The target is a DinB family protein from a Chloroflexota bacterium.

Target sequence: MEVAEFIQHALERVTRSTTRVLTGLNDEELMWRPGPECNSIALILFHGARSEDSFIQERVLGQPQIWESEEWHKKLNMQPSDRGAGLTSEQIVAFHVVDTKTLMSYCEAVRARTMAYLKDKKSSDFDRIVKMARFGDMPVGAVFALVLVHTAEHIGDISYLRGMQRGLNK

Starting minibinder sequence: SMEDLVKELILEVAAELGNPNGFSRDELQSIANNVLAEAKKKGVKEPADLKPIAREHVKRYLRQFGF

In silico complex, binder last:
């Protein structure tokens, strides 16, 4: 199995898992937080998408993030610098997605660009070293491993938050 | 500028906390915005008083998602 094929299969699996854990949730459930300094599902989705956009578009491709180039910050009524990470208690409480459908569209657009990168890639293309700031220098293949692990962790968090609200059998 | 000073303090604190590679442009700007906002609320302008604020925000950023 080629490296690109492996990554594509893994990303398709985590995409289906994300869809499954979100199925049937309404806006109130997406914004719900179990306590004052806890994440909501919407915040986790936002952070995950912003991270993938940065890692793949900016760090791997050297392109502007689609957050900026497609003006998703305007569509979501957010600041360009909003990342969904490092929020103060006040910012966590104030975090609100104007339109959850638009948030889902951003997440989908980010993933689509990630999948587009993988199309004509050879396994050797994943050996190129990129600068990942605080994560250090790493090959492109390791960046995709980071994206996959990060996404899987978020799916676990979302699944748990769903279960807290709906129960495990709903 | 105050923003440039805050960004340098963030990078200094990150290195002290075991993160010598610093932050991406987006990460650095996001942390800096929060430090600047708190400094304005508290009327803090001097590097010695800004550094503890920067440390708090760097620690928070590193803990919330591990990324």
């Amino acid at each position: 199995m080629e490296v690109a094929e492996f990554i594509q299969h893994a990303l398709e699996r985590v995409t289906r898992s994300t869809t499954r854990v979100l199925t049937g949730l309404n806006d109130e459930e997406l914004m719900w937080r179990p306590g004052p300094e806890c994440n909501s599902i919407a915040l986790i989705l936002f952070h995950g998408a912003r991270s993938e956009d940065s890692f793949i578009q900016e760090r791997v491709l050297g392109q502007p993030q689609i957050w900026e180039s497609e003006e998703w910050h305007k569509k979501l009524n957010m600041q360009p610098s909003d990342r969904g990470a490092g929020l103060t208690s006040e910012q966590i409480v104030a975090f609100h997605v104007v339109d959850t459908k638009t948030l889902m569209s951003y997440c989908e657009a980010v993933r689509a660009r990630t999948m587009a990168y993988l199309k004509d890639k050879k396994s050797s293309d994943f050996d190129r070293i990129v600068k990942m700031a605080r994560f250090g220098d790493m090959p492109v293949g390791a960046v995709f491993a980071l994206v996959l692990v990060h996404t899987a962790e978020h799916i676990g968090d979302i699944s748990y938050l769903r279960g807290m609200q709906r129960g495990l059998n709903k | 500028s105050m923003e440039d000073l805050v960004k340098e303090l963030i990078l200094e604190v990150a290195a002290e906390l075991g993160n010598p590679n610093g932050f991406s442009r987006d990460e650095l700007q996001s942390i800096a915005n929060n430090v600047l906002a708190e400094a304005k609320k508290k009327g803090v302008k001097e590097p010695a008083d800004l550094k503890p604020i920067a440390r708090e925000h760097v620690k928070r950023y590193l803990r919330q998602f591990g990324f």

All structures and outcomes here are computed predictions, and none has been measured in an experiment.

## Mutant 1: E27R and Y61L

Binder E27, in helix 2, rests against target R83 and forms a salt bridge with target R134. Binder Y61, in helix 3, hydrogen-bonds to target R83 and lies against A85 and G86. Does the E27R/Y61L mutant lose predicted affinity?

Result: Yes, a great deal. The complex cannot be modelled reliably, so the new contacts are unknown. Placing an arginine beside target arginines probably causes repulsion, but the effects of the two changes cannot be separated.

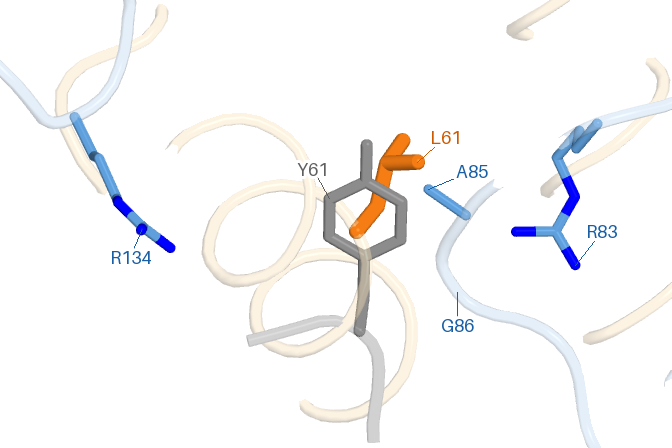
Y61L near target R83, A85, G86 and R134, with the old side chain gray, the new one orange and target residues blue. Only one of the repeated predictions is pictured each time, with dashes for its possible hydrogen bonds; the text goes by what most predictions agree on, which may be fewer bonds.

## Mutant 2: S24E

Binder S24, in the loop before helix 2, only grazes target R59 and A133. What happens to predicted binding with S24E?

Result: It increases, and this mutant becomes the parent sequence. E24 lies against both target residues, forming a salt bridge with R59 and a hydrogen bond to the A133 backbone. These contacts may help, though the gain could also come from removing the serine.

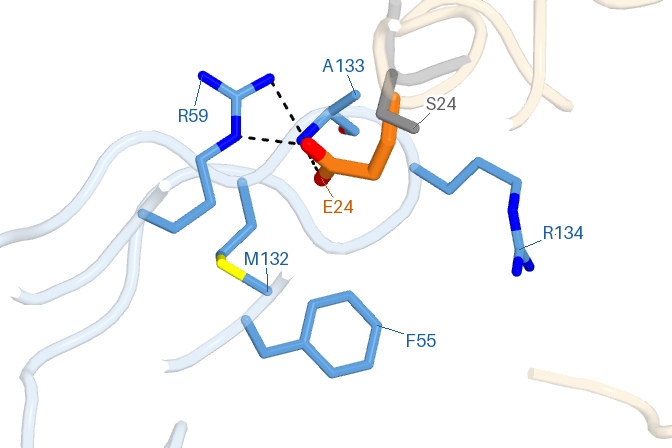
S24E with target F55, R59, M132, A133 and R134.

## Mutant 3: E27S

Binder E27 now forms salt bridges with target R83 and R134. Should E27S be considered a downgrade from the parent sequence?

Result: Yes, it is a predicted downgrade. S27 hydrogen-bonds to target R83, but the salt bridges are gone. A short, neutral side chain probably cannot replace a carboxylate between these arginines.

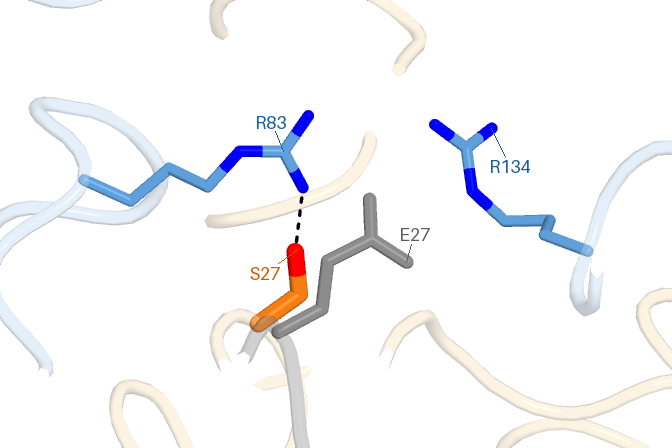
E27S with target R83 and R134.

## Mutant 4: N33D

Binder N33, in helix 2, hydrogen-bonds to target S81. The claim is that N33D binds better than the parent sequence. Do you agree?

Result: The prediction agrees, and N33D is carried forward. D33 keeps the bond, while binder D26 gains one to target S54 and binder S30 gains one to the target S81 backbone. A charged acceptor may hold the serine more firmly and help seat the helix.

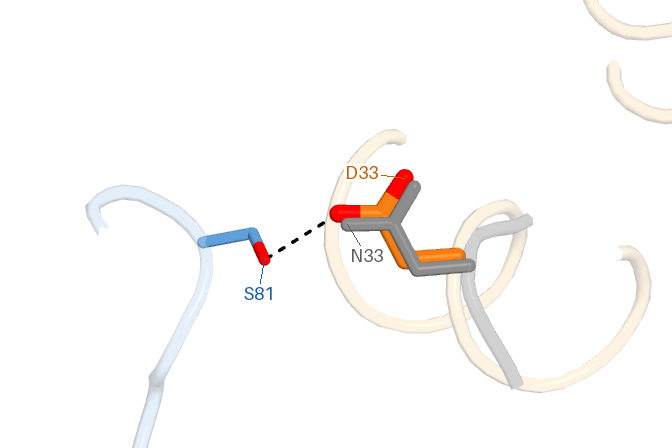
N33D with target S81.

## Mutant 5: D26Q

Binder D26, in helix 2, forms salt bridges with target R50 and R83 and hydrogen-bonds to S54 and Q65. Does D26Q make a better binder?

Result: No, it is predicted to be far worse. Q26 hydrogen-bonds to target R50 and E68 but gives up the salt bridges. This polar site seems to need the charge of aspartate, and perhaps its short reach.

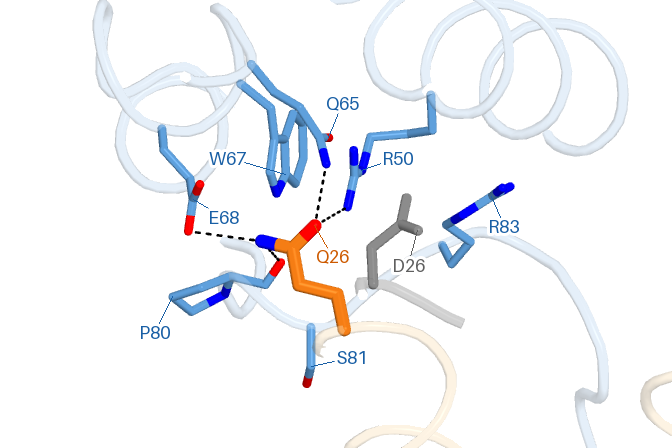
D26Q with surrounding target residues, including R50, Q65, E68 and R83.

## Mutant 6: Y61Q and L62Y

In binder helix 3, Y61 lies against target R83, A85 and G86, and L62 against target R134. Does the Y61Q/L62Y mutant lose predicted affinity?

Result: Yes, it does. Q61 only brushes target A85 and G86, and Y62 hardly reaches R134. Looser packing is a likely cause, though either change could be responsible.

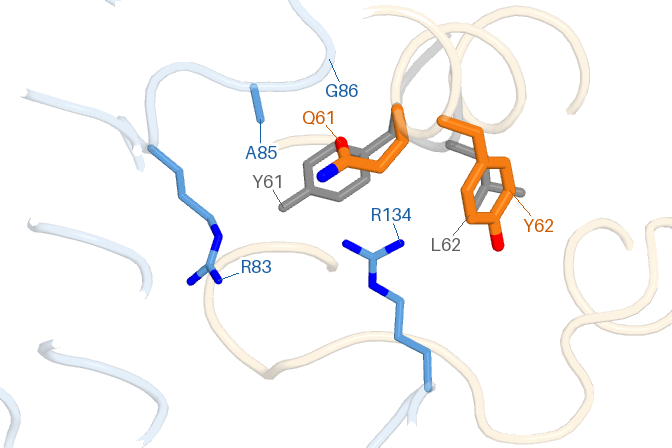
Y61Q and L62Y with target R83, A85, G86 and R134.

## Mutant 7: P20K

Binder P20 sits in a loop and has no lasting contact with the target. What does P20K do to predicted binding?

Result: Binding stays about the same, and the parent sequence is kept. K20 makes no lasting contact either, which probably explains why such a different side chain is tolerated.

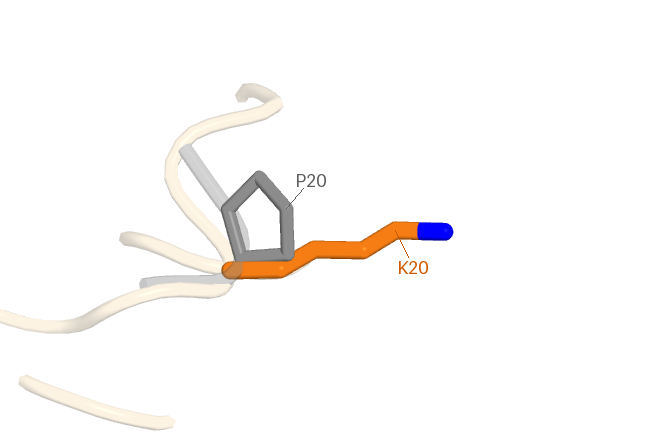
P20K, with no target residue close enough to be drawn.

## Mutant 8: F23Y

Binder F23, in the same loop, rests on target R134. Would F23Y count as a step down from the parent sequence?

Result: Yes, the prediction is a step down. Y23 still rests on target R134, so its own contacts do not explain the loss. Farther away, binder S30 and Q64 lose their bonds to the backbone of target S81 and L87, respectively, hinting that the added hydroxyl shifts the fit.

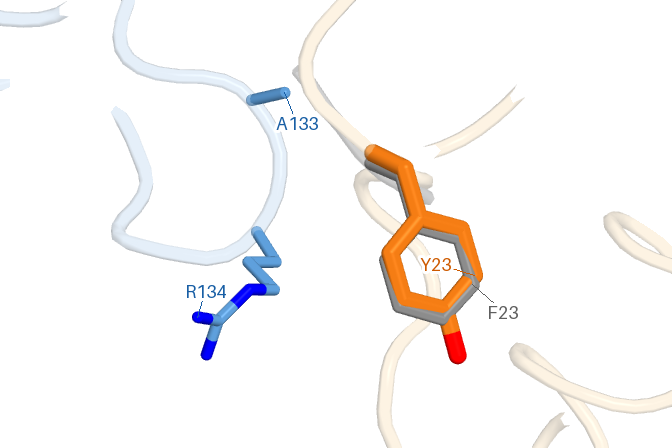
F23Y with target A133 and R134.

## Mutant 9: E24A

Binder E24 lies against target R59 and A133, with a salt bridge to the former and a backbone-directed hydrogen bond to the latter. Would you agree that E24A is a better binder than the parent sequence?

Result: The prediction disagrees; it is about equal, and E24 stays. A24 merely skims target A133, so the salt bridge appears dispensable. The earlier gain from S24E may owe more to losing serine than to adding charge.

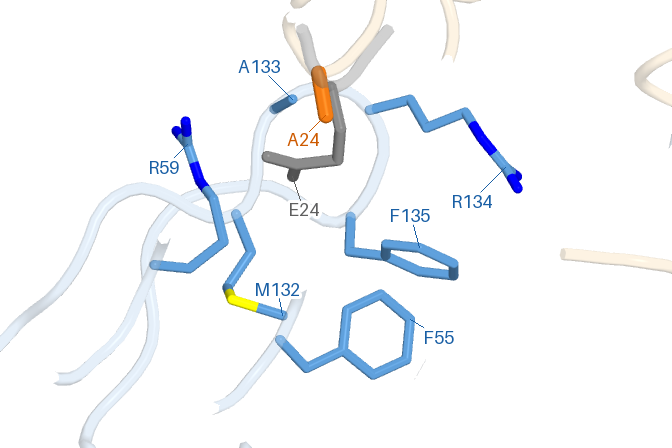
E24A with nearby target residues, including R59, A133 and R134.

## Mutant 10: L62F

Binder L62, in helix 3, leans on target R134. Does L62F improve the binder?

Result: No, it is predicted to be worse. F62 also leans on target R134, while binder S30 loses its bond to the target S81 backbone. The contacts give no clear cause, but a ring may be too bulky here, which would also fit the mutant containing L62Y.

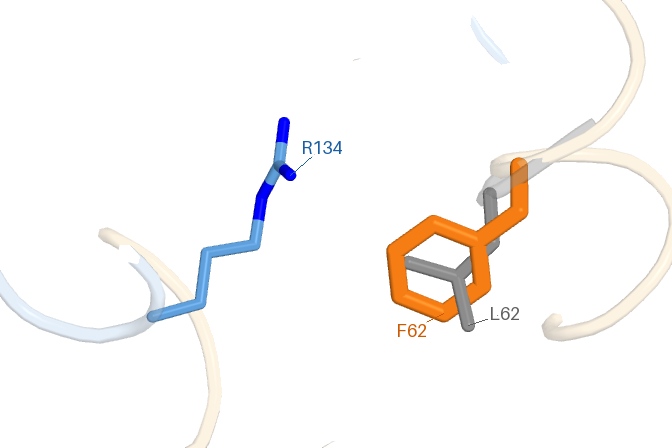
L62F with target R134.

## Mutant 11: N34F

Binder N34, in helix 2, hydrogen-bonds to target Q91 and the G86 backbone. Does N34F lose predicted affinity?

Result: Yes, affinity is expected to fall. F34 lies against target G86, L87 and Q91 but cannot make those hydrogen bonds. Covering polar groups without pairing them probably costs more than the new packing returns.

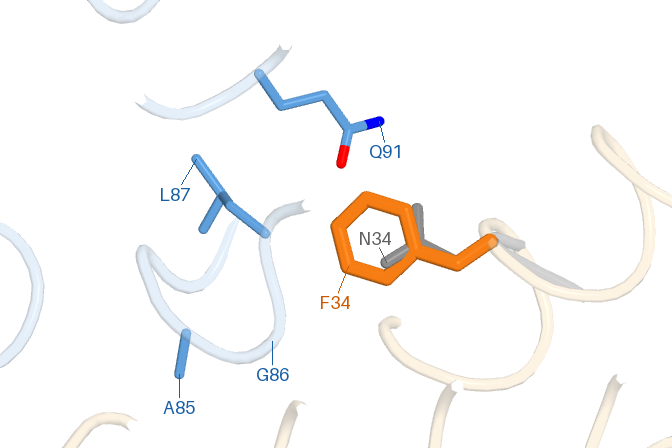
N34F with target A85, G86, L87 and Q91.

## Mutant 12: N21R

Binder N21, in the loop before helix 2, touches target R134. What happens to predicted binding with N21R?

Result: It barely moves, and N21 is kept. R21 spreads across target A133, R134 and G136 without adding a hydrogen bond or salt bridge. Any benefit from the wider contact may be offset by the nearby positive charge.

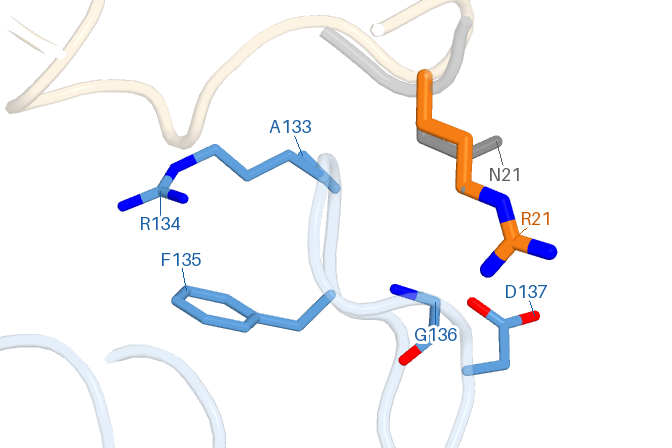
N21R with target A133, R134, F135, G136 and D137.

## Mutant 13: E27I

In the current parent sequence, binder E27 forms a salt bridge with target R134. Is E27I a downgrade?

Result: Yes, a large predicted downgrade. I27 rests against target R83 but offers no charge to either arginine. Together with E27S, this suggests that the position needs an acid, and that neither a small polar group nor a hydrophobic one will do.

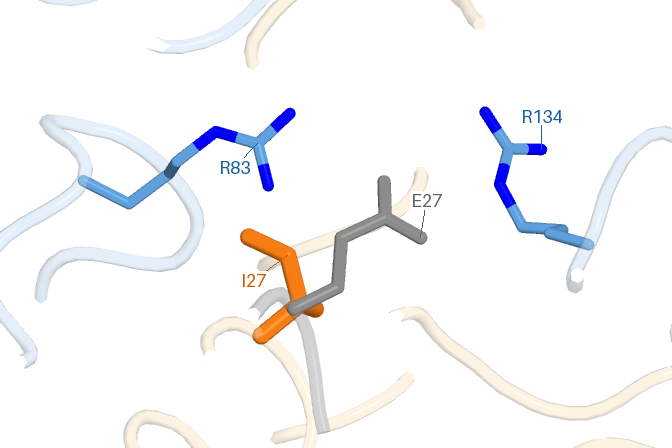
E27I with target R83 and R134.

## Mutant 14: Y61F

Binder Y61, in helix 3, lies against target R83, A85 and G86. The claim is that Y61F binds better than the parent sequence. Do you agree?

Result: The prediction puts them about level, and Y61 stays. F61 still covers target A85 and G86, so the hydroxyl seems unnecessary. The ring may be what counts, although Y61L and Y61Q appear only alongside other changes.

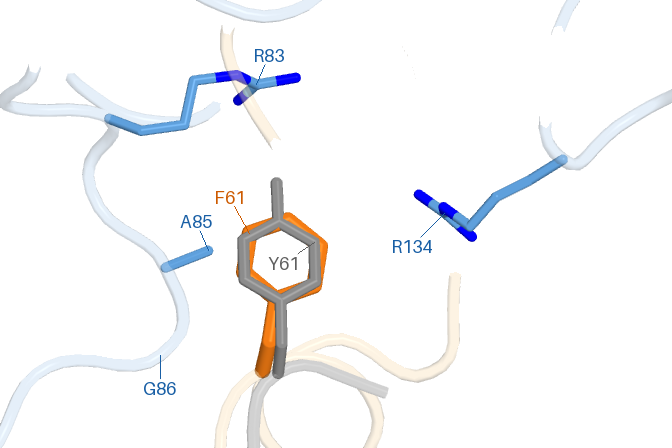
Y61F with target R83, A85, G86 and R134.

## Mutant 15: R60D

Binder R60, in helix 3, lies along target G86 and T88. Does R60D make a better binder?

Result: No, a much worse one by prediction. D60 has no lasting target contact, and binder D26 and S30 lose hydrogen bonds to the target. Aspartate is probably too short to reach this loop, and the reversed charge may also unsettle the binder's own helices.

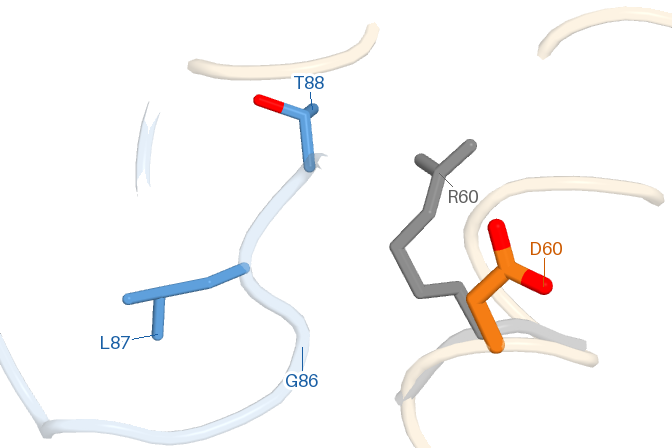
R60D with target G86, L87 and T88.

## Mutant 16: F65H

Binder F65, in the C-terminal loop, nestles among target N39, H47, A85 and H154. Does F65H lose predicted affinity?

Result: Yes, it does. H65 keeps target H47 and A85 and hydrogen-bonds to the G84 backbone, but lets go of N39 and H154. The smaller, more polar ring probably fills this pocket less well.

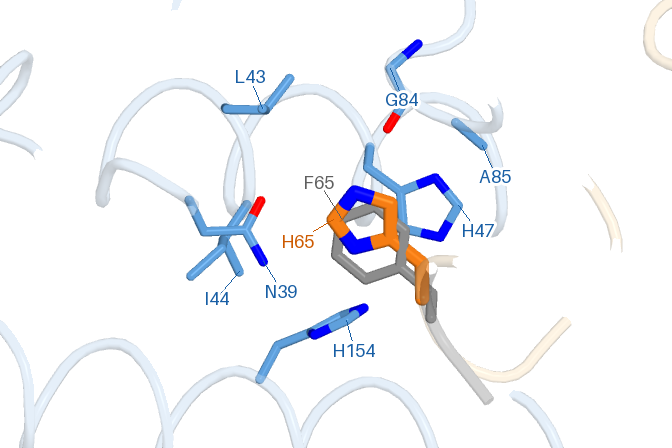
F65H with surrounding target residues, including N39, H47, G84, A85 and H154.

## Mutant 17: G66P and F67N

At the binder's C-terminus, G66 makes no lasting target contact. Binder F67 rests on target F135 and H150, and its backbone hydrogen-bonds to target R134. What happens to predicted binding with G66P and F67N together?

Result: It increases, and both changes enter the parent sequence. N67 keeps the backbone bond, lies against target L146 and H150, and hydrogen-bonds to E153, which P66 lightly touches. Proline may stiffen the tail while asparagine supplies a polar partner, but neither can be credited alone.

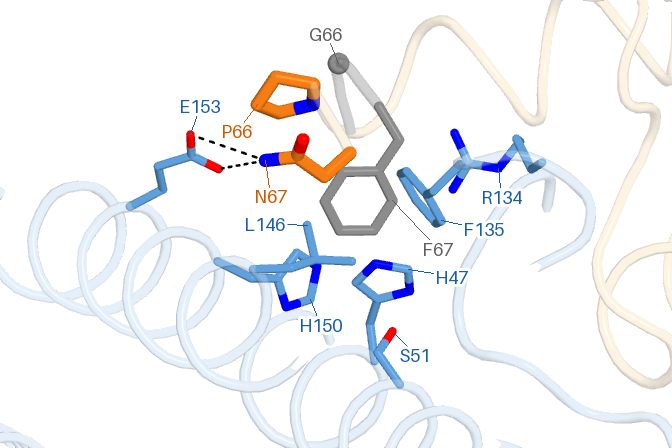
G66P and F67N with nearby target residues, including R134, F135, L146, H150 and E153.

## Mutant 18: N21M and Q64N

Binder N21 touches target R134. Binder Q64, in helix 3, rests on target A85 and hydrogen-bonds to N39 and the backbone of G84 and G86. Should N21M/Q64N be considered a downgrade from the parent sequence?

Result: Yes, it is predicted to be far worse. M21 rests on target A133, and N64 lies against G86 with none of glutamine's hydrogen bonds. Since position 21 tolerates arginine, the shortened amide at 64 is the likelier cause, though it is not tested alone.

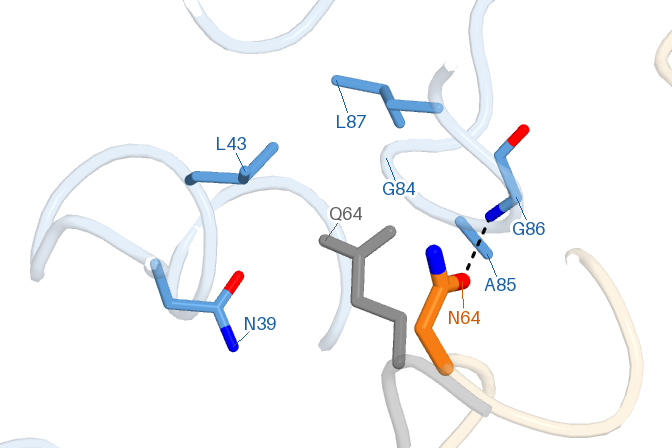
Q64N with target N39, L43, G84, A85, G86 and L87.

## Mutant 19: F65T

Binder F65 now sits among target N39, I44, H47, A85 and H154. Would you agree that F65T is a better binder than the parent sequence?

Result: The prediction disagrees; it binds worse, so F65 stays. T65 loses the pocket contacts and instead hydrogen-bonds to target R134 through its side chain and backbone. As with histidine, new polar bonds seem a poor trade for a large hydrophobic ring.

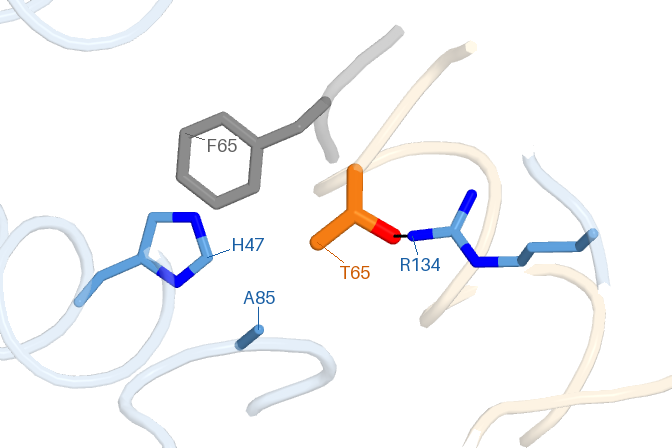
F65T with target H47, A85 and R134, with the old binder laid onto the new pose.

## What this target wants

The best design overall is mutant 17, which carries S24E, N33D, G66P and F67N. It is predicted to bind far better than the starting minibinder, and its interface is modelled with confidence.

Final sequence: SMEDLVKELILEVAAELGNPNGFERDELQSIADNVLAEAKKKGVKEPADLKPIAREHVKRYLRQFPN

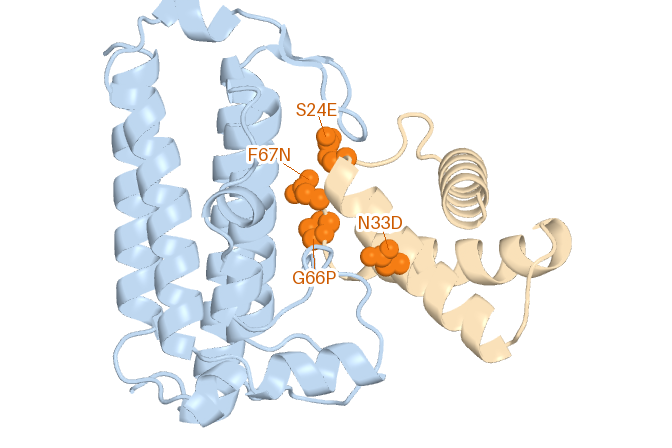
The final complex, with the target pale blue, the binder pale orange and the side chains that differ from the start as orange spheres.

Along binder helix 2, the predictions favor acids: D26 for target R50 and R83, E27 for target R83 and R134, and D33 for target S81. Binder N34 suits the polar groups of target G86 and Q91. Binder R25 pairs with target E58 and E68, though its importance is untested.

Along helix 3 and the tail, they favor the long R60 side chain, an aromatic ring at 61, and probably glutamine at 64, all facing the target loop from G84 to L87. Phenylalanine is preferred at 65, in the pocket around target H47 and H154, followed by P66 and N67 as a pair near target E153. Binder positions 20 and 21 appear tolerant, and 24 accepts glutamate or alanine.

The changes to avoid, by these predictions, are removing the charge at binder 26 or 27, putting an acid at 60, replacing the amide at 34 with a hydrophobic ring, enlarging F23 or L62, and placing a smaller polar residue at 65.